A binder for this DUF1893 domain-containing protein, from an unclassified bacterium, had to cope with mixed chemistry. The site combined strands and loops, with greasy leucine, methionine and proline side chains among charged lysine, arginine and acidic ones. The problem was to cover the nonpolar parts while giving the charges acceptable neighbors.

Target sequence: MKEWQEKIDDLQQAGLTLQVEKAGRVIFASAEPMLKPLLLCLQRRRSDMAGATVIDKIVGRAAAYLCVEGKVAEVITPLASHGAQEVLQQAGIPLQAQRVVAQIMNRDNTGPCPMEQLAGQARSAEEFYQALSARIAVKQAQE

Starting design, a 65-residue minibinder: SSEEELKEVEDEVDEFVERLKERENAEVWPYEKSYRDGDVTYYEFFVLYRIDGEEYARYIYLELR

A model of the two together, with the target as the first chain:
Amino acid sequence: MKEWQEKIDDLQQAGLTLQVEKAGRVIFASAEPMLKPLLLCLQRRRSDMAGATVIDKIVGRAAAYLCVEGKVAEVITPLASHGAQEVLQQAGIPLQAQRVVAQIMNRDNTGPCPMEQLAGQARSAEEFYQALSARIAVKQAQE
Amino acid sequence: SSEEELKEVEDEVDEFVERLKERENAEVWPYEKSYRDGDVTYYEFFVLYRIDGEEYARYIYLELR
């Protein structure tokens, strides 16, 4: 078994959605769903995230953009999308995925899920990060 | 109610999975995860499926109090 596949098994056995490693140490870990863990890591641990290995449960275009913004060294996941492959390839970041799907679908199975739609509108990792941050700030102000 | 909304999604996922299982050209791998943070419980439903060699991931996310 390849070392990166073992990291996927470890993530799943631990019940985690995200683990970020650097220099043999775990610098961030979370079991929370969706993009929240990656966003929090980027917001709170940006300098540690740079050059790190990201092991994430599911990597679509949105998660890939956050990894690019964080300047990670590599991404490991059991499940990635074609959009994630494109984003990471353009940034020169290696991706190791057990399975790649054409698209991560919304609840009704009619199109991309909402975060993939937002990511599809962005032209860069920075643009996506700003759009996501703005969306979260608006939601918090309304509540 | 939160209980009714969760049941509706669970039934929806189960029906989708059963429909895929009835197809000879499809394979399906469903799973779910939940997590509690304070008064909110988060649910993720994933249905990984393959139809005629093309793979997809259907994703449903809920926040329930």

All structures and outcomes here were computed from a model of the interface, and none was measured. A script chose the substitutions, always in the binder, and each mutant was built from and compared with the incumbent, the best design up to that point.

The first mutant was K33E, in the binder's first strand. The old lysine had no contacts to speak of, since the starting design could not be placed reliably on the target. Predicted affinity increased, and K33E entered the incumbent. The new glutamate formed a salt bridge with target K57, so the charge reversal probably turned a repulsion into an attraction.

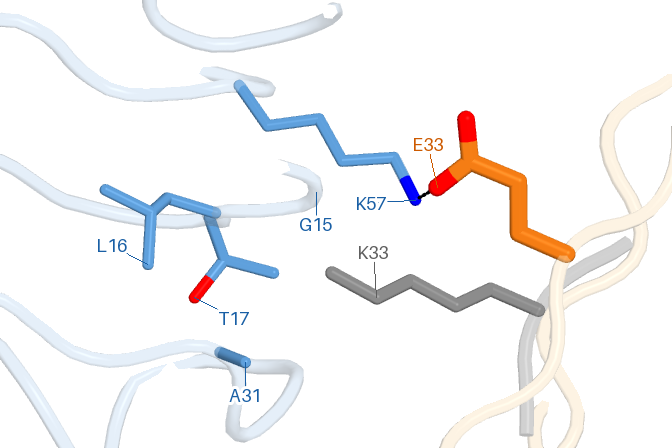
K33E near target T17, A31 and K57, with the old side chain in gray, the new one in orange and target residues in blue. These views use one predicted model apiece and draw its polar contacts as dashes; a bond that most other predictions lack is treated as absent in the text.

Next came Y61V, in the third strand, where the tyrosine had rested against target P33 and M34. This mutant was a far poorer predicted binder and no longer had a dependable pose. At this stage, the interface may have relied on the large ring to cover that nonpolar patch.

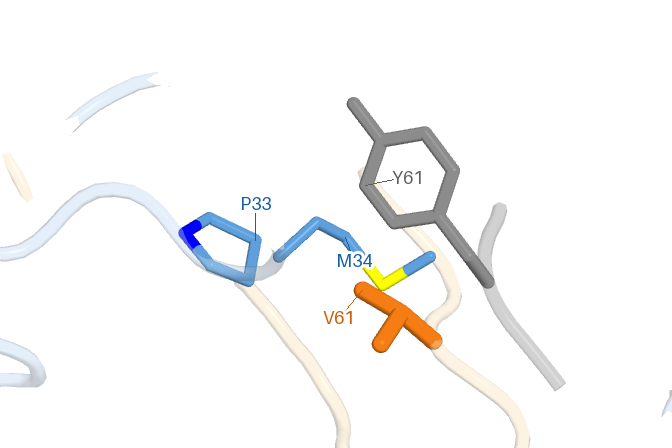
Y61V beside target P33 and M34.

Y35R and L48F were made together. The tyrosine, in the first strand, had lain against target A31 and E32, and the leucine, in the second, against target L79. The pair was predicted to be strongly beneficial, and both were carried forward. R35 touched target G15 and A31 and hydrogen-bonded to the A31 backbone, despite sitting near the positive target K57. F48 reached target R99 as well as L79, and binder F46 also met L79. A new hydrogen bond and wider nonpolar coverage could both have helped, but their shares could not be separated.

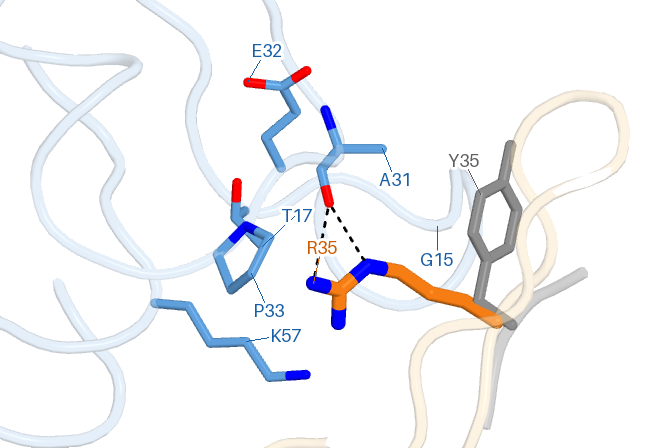
Y35R near target G15, A31, E32 and K57, with the old binder laid onto the new pose.

The following mutant combined F48A with I60T. The phenylalanine had covered target L79 and R99, while the isoleucine, in the third strand, had leaned on target R107. Predicted affinity fell sharply. A48 retained R99 but lost L79, and T60 still met R107. Both substitutions removed nonpolar surface, and either may have been responsible.

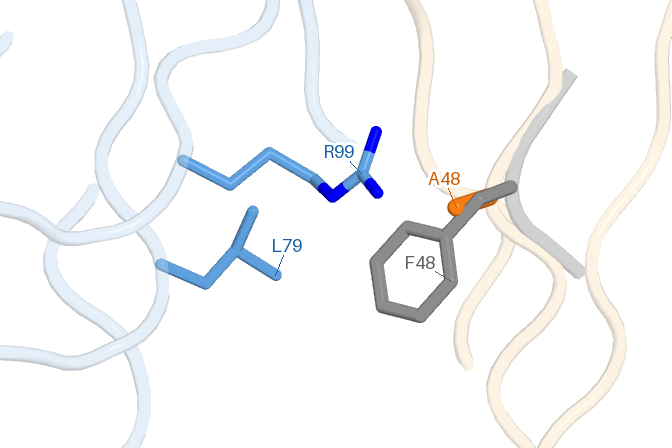
F48A with target L79 and R99.

E44R reversed the charge of a second-strand glutamate that had formed its own salt bridge with target K57. The result was expected to be a weaker binder. R44 still lay against the lysine, but the salt bridge was gone, and binder R35 lost its hydrogen bond to target A31. Since this substitution was made alone, it suggested that the acid itself mattered, perhaps also by offsetting the neighboring positive charges of R35 and K57.

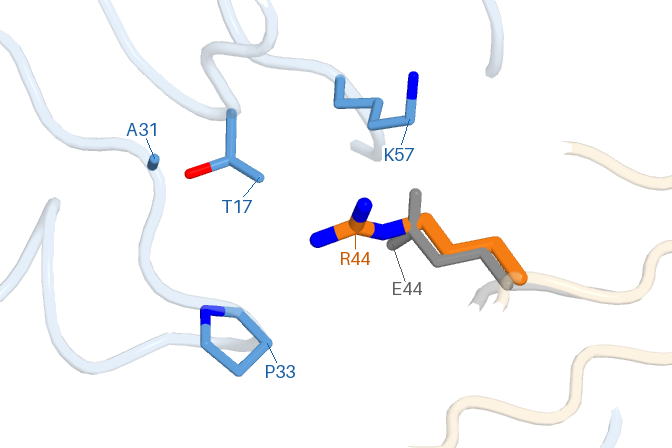
E44R among target A31, P33 and K57.

E54M and I60V altered the third strand, where the glutamate had touched target A102 and the isoleucine target R107. Together they were predicted to be highly deleterious. M54 stayed against A102, but V60 made no consistent contact. Salt bridges from binder E12 to target R107 and from binder E33 to target K57 disappeared, although binder E27 gained one with target R99. The shorter valine may have loosened the hold on R107, though E54M could also have contributed.

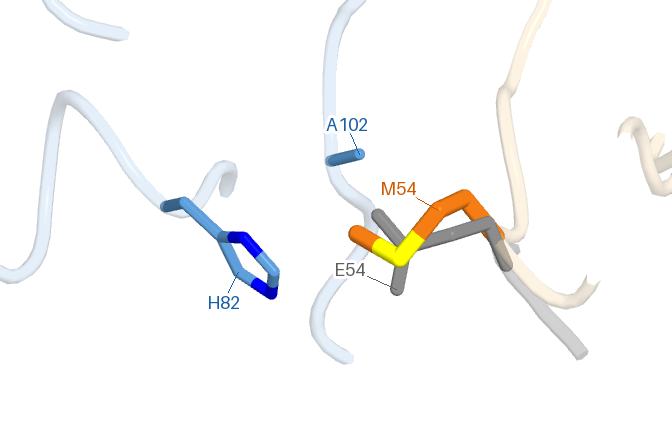
E54M beside target H82 and A102.

With E44I, the glutamate that paired with target K57 became a branched hydrocarbon. Predicted affinity decreased steeply. I44 touched K57 without compensating its charge, and binder R35 moved its hydrogen bond from the backbone of target A31 to that of G15. Both replacements at position 44 thus pointed to a need for negative charge. The contacts did not explain why isoleucine fared worse than arginine.

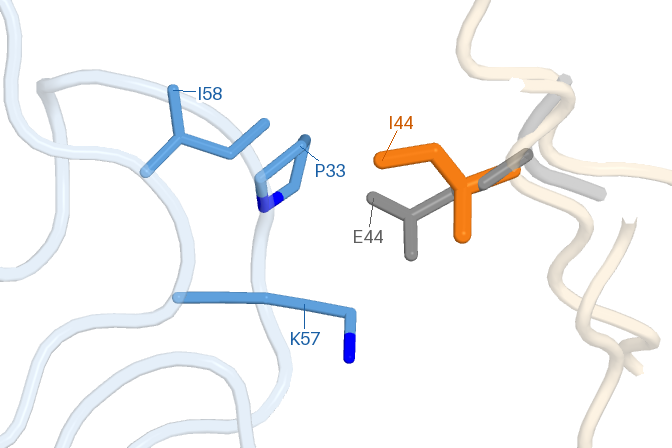
E44I near target P33, K57 and I58.

E33M and R35Y changed the first strand. The glutamate had paired with target K57, and the arginine had touched target G15 and hydrogen-bonded to A31. This mutant was expected to be a much weaker binder, and no reliable pose emerged. The earlier incumbent had held a pose with Y35 while E33 was present, which cast some suspicion on the loss of the acid, but both polar interactions were given up at once.

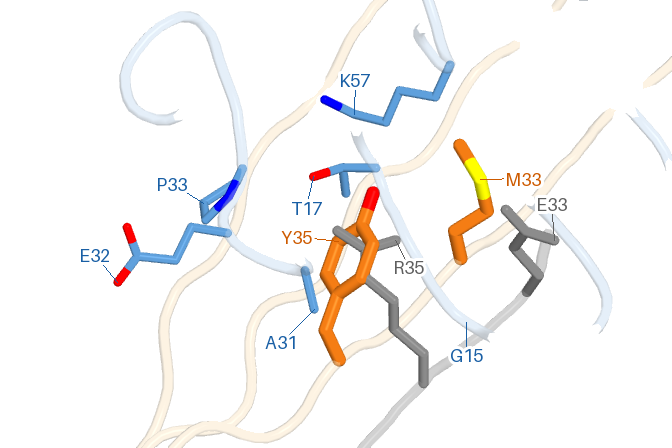
R35Y and E33M near target G15, A31 and K57.

Y49R and Y61F replaced two binder tyrosines. Y49, in the second strand, had hydrogen-bonded to target N109, and Y61 had covered target P33 and M34. The combination was a far poorer predicted binder. R49 only grazed N109, F61 kept P33 but lost M34, and the salt bridges of binder E12 and E33 were lost. Weakened contacts at separate parts of the site may have let the binder shift, with neither substitution clearly to blame.

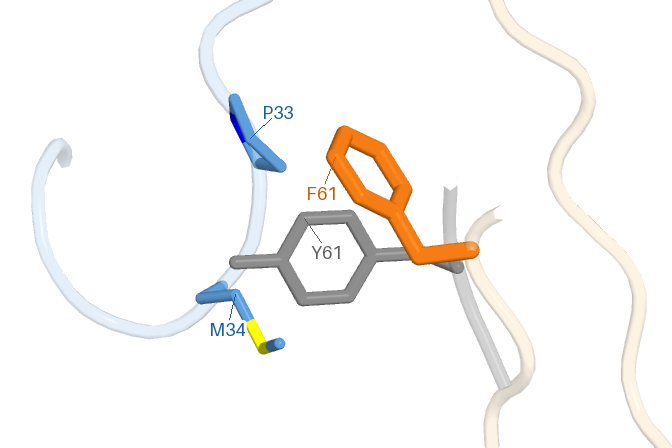
Y61F with target P33 and M34.

F48W and I60L kept both positions hydrophobic. The phenylalanine had sat against target L79 and R99, and the isoleucine against target R107. Predicted affinity dropped a long way. The new side chains met the same partners, although binder F46 lost target L79 and binder R35 no longer nestled against target A31. Those small changes hardly accounted for the result, and a poorer fit of either new shape was only a possibility.

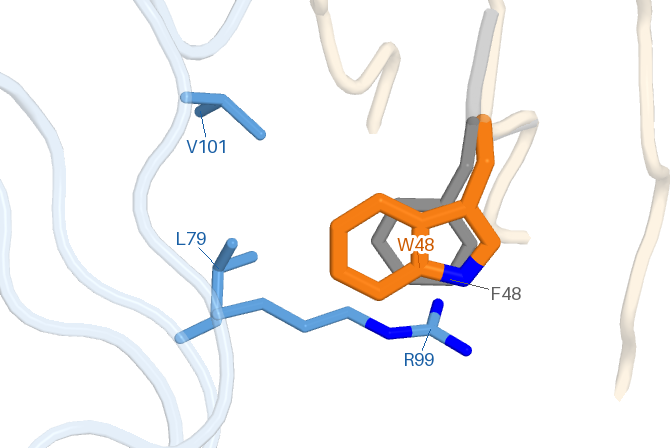
F48W among target L79, R99 and V101.

R58M was paired with Y61V, both in the third strand. The arginine had hydrogen-bonded to the backbone of target R107 and touched N109, while the tyrosine had covered target P33 and M34. This mutant was a better predicted binder and became the incumbent, carrying both substitutions. M58 lay along R107, and V61 kept both of the tyrosine's partners. The binder's helix also engaged that loop more closely: F16 gained target R107 and D108, and R19 now hydrogen-bonded to the R107 backbone. Removing a positive charge beside R107 may have allowed this. Y61V had fared badly alone in an earlier design, so its effect apparently depended on the surrounding sequence.

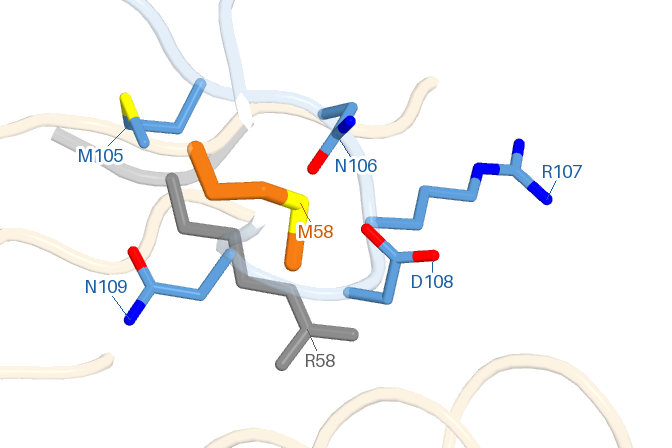
R58M beside target residues M105 to N109.

F48Y and A57R came next. The phenylalanine had covered target L79 and R99. The alanine, in the third strand, had touched target V101 and made backbone hydrogen bonds with Q103 and M105. The pair was predicted to be severely deleterious, leaving no trustworthy pose. A long arginine may have crowded the closely paired backbones, and the added hydroxyl may have suited L79 poorly.

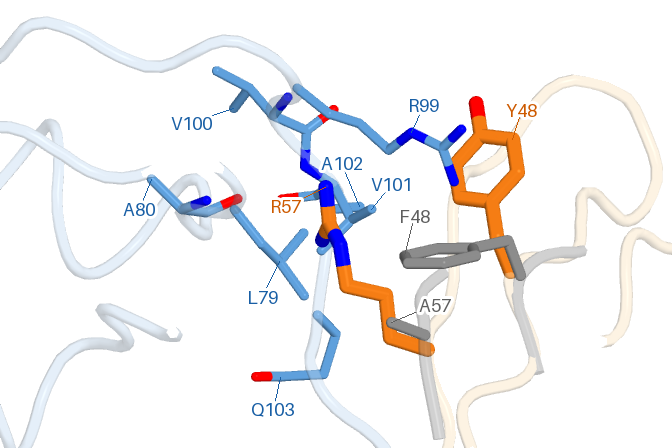
A57R and F48Y near target L79, R99, V101 and Q103, with the mutant laid onto the earlier design's pose.

Another mutant joined R35M with A57E. The arginine had hydrogen-bonded to target A31, and the alanine had sat against target V101 within the backbone pairing. It was expected to be a far weaker binder and could not be placed with confidence. Methionine could not supply the arginine's hydrogen bond. Large residues of either charge at position 57 had now accompanied a lost pose, suggesting limited room, though neither was tested alone.

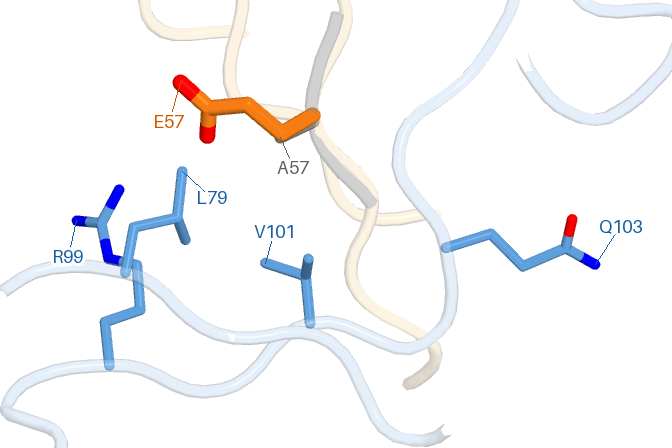
A57E near target L79, R99, V101 and Q103.

E12R and F16V were in the binder's helix. The glutamate had formed a salt bridge with target R107, and the phenylalanine had spanned target R107, D108 and N109. The change was predicted to be roughly neutral, and the incumbent stayed. R12 sat near the like-charged R107 but found a salt bridge with D108. V16 touched only N109, while binder M58 gained target N106 and N109. With both charges on offer, this loop seemed able to trade one set of contacts for another.

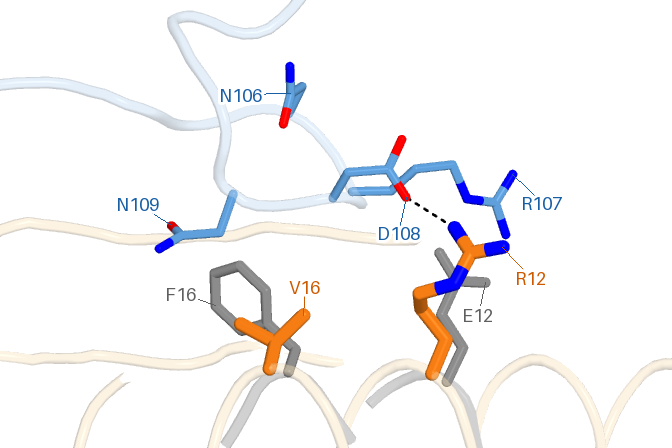
F16V and E12R beside target N106, R107, D108 and N109.

E12Y and Y56H replaced the same glutamate, partner of target R107, and a third-strand tyrosine that had lain across target A102, Q103 and M105. Predicted affinity decreased. Y12 touched R107 without a salt bridge, and H56 merely brushed target V101, A102 and Q103. Binder F16 and R19 also lost their hold on R107. The missing charge pair, the smaller ring or both could have been the cause.

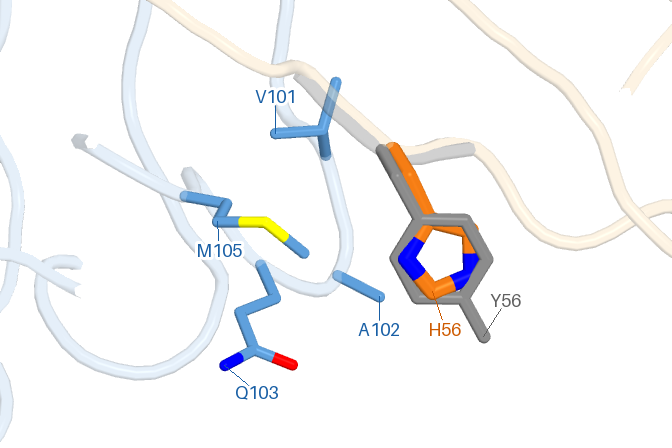
Y56H among target V101, A102, Q103 and M105.

R35N and E54W replaced the arginine that hydrogen-bonded to target A31 and a glutamate that only skimmed target H82 and A102. The mutant was a much poorer predicted binder. N35 hydrogen-bonded to the target G15 backbone instead, and W54 settled against H82 and A102. However, binder F16 and R19 again lost target R107, so the new contacts may have come at the price of a less favorable overall fit.

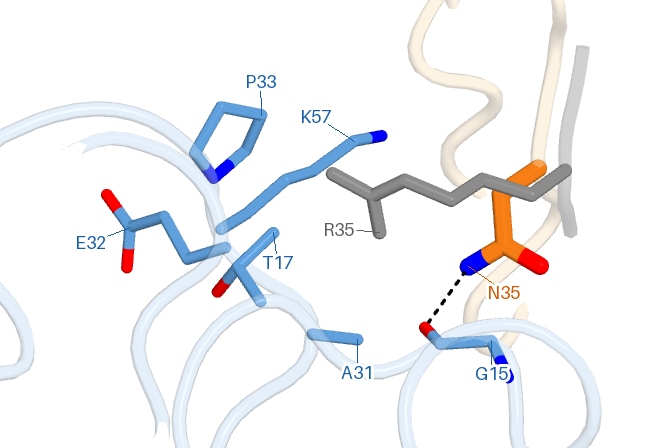
R35N near target G15, A31 and K57.

The best design overall was therefore the one carrying K33E, Y35R, L48F, R58M and Y61V. It had a confidently modelled interface and was a far better predicted binder than the start.

Final design: SSEEELKEVEDEVDEFVERLKERENAEVWPYEESRRDGDVTYYEFFVFYRIDGEEYAMYIVLELR

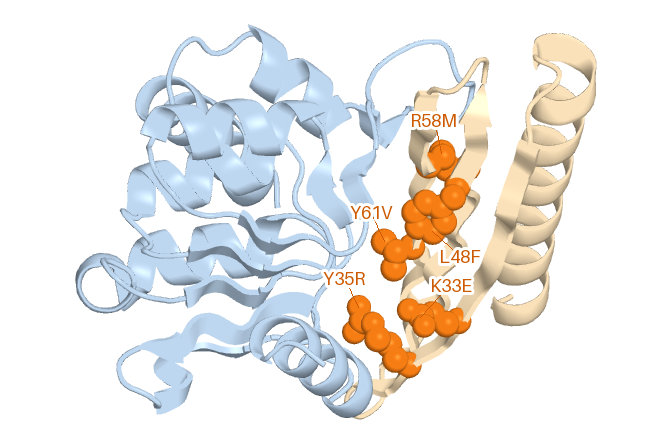
The whole final complex, with the target in pale blue, the binder in pale orange and side chains that differ from the start as orange spheres.

The predictions favored acids at binder positions 33 and 44, both facing target K57, the clearest preference because each was tested alone. They also favored a third strand paired with the backbone of target A102, Q103 and M105, with a small A57 and an aromatic Y56. Less certainly, since these positions changed in pairs, they favored R35 for the target A31 backbone, F48 over target L79 and R99, and Y49 at target N109. Nonpolar M58 and I60 suited target R107, while binder position 12 tolerated either charge beside that loop. Target P33 and M34 were covered by either tyrosine or valine at binder position 61, though valine succeeded only in a later background that included M58. The changes to avoid were removing the acids near K57 and, more tentatively, enlarging A57 or replacing F48 or I60, even with close chemical relatives.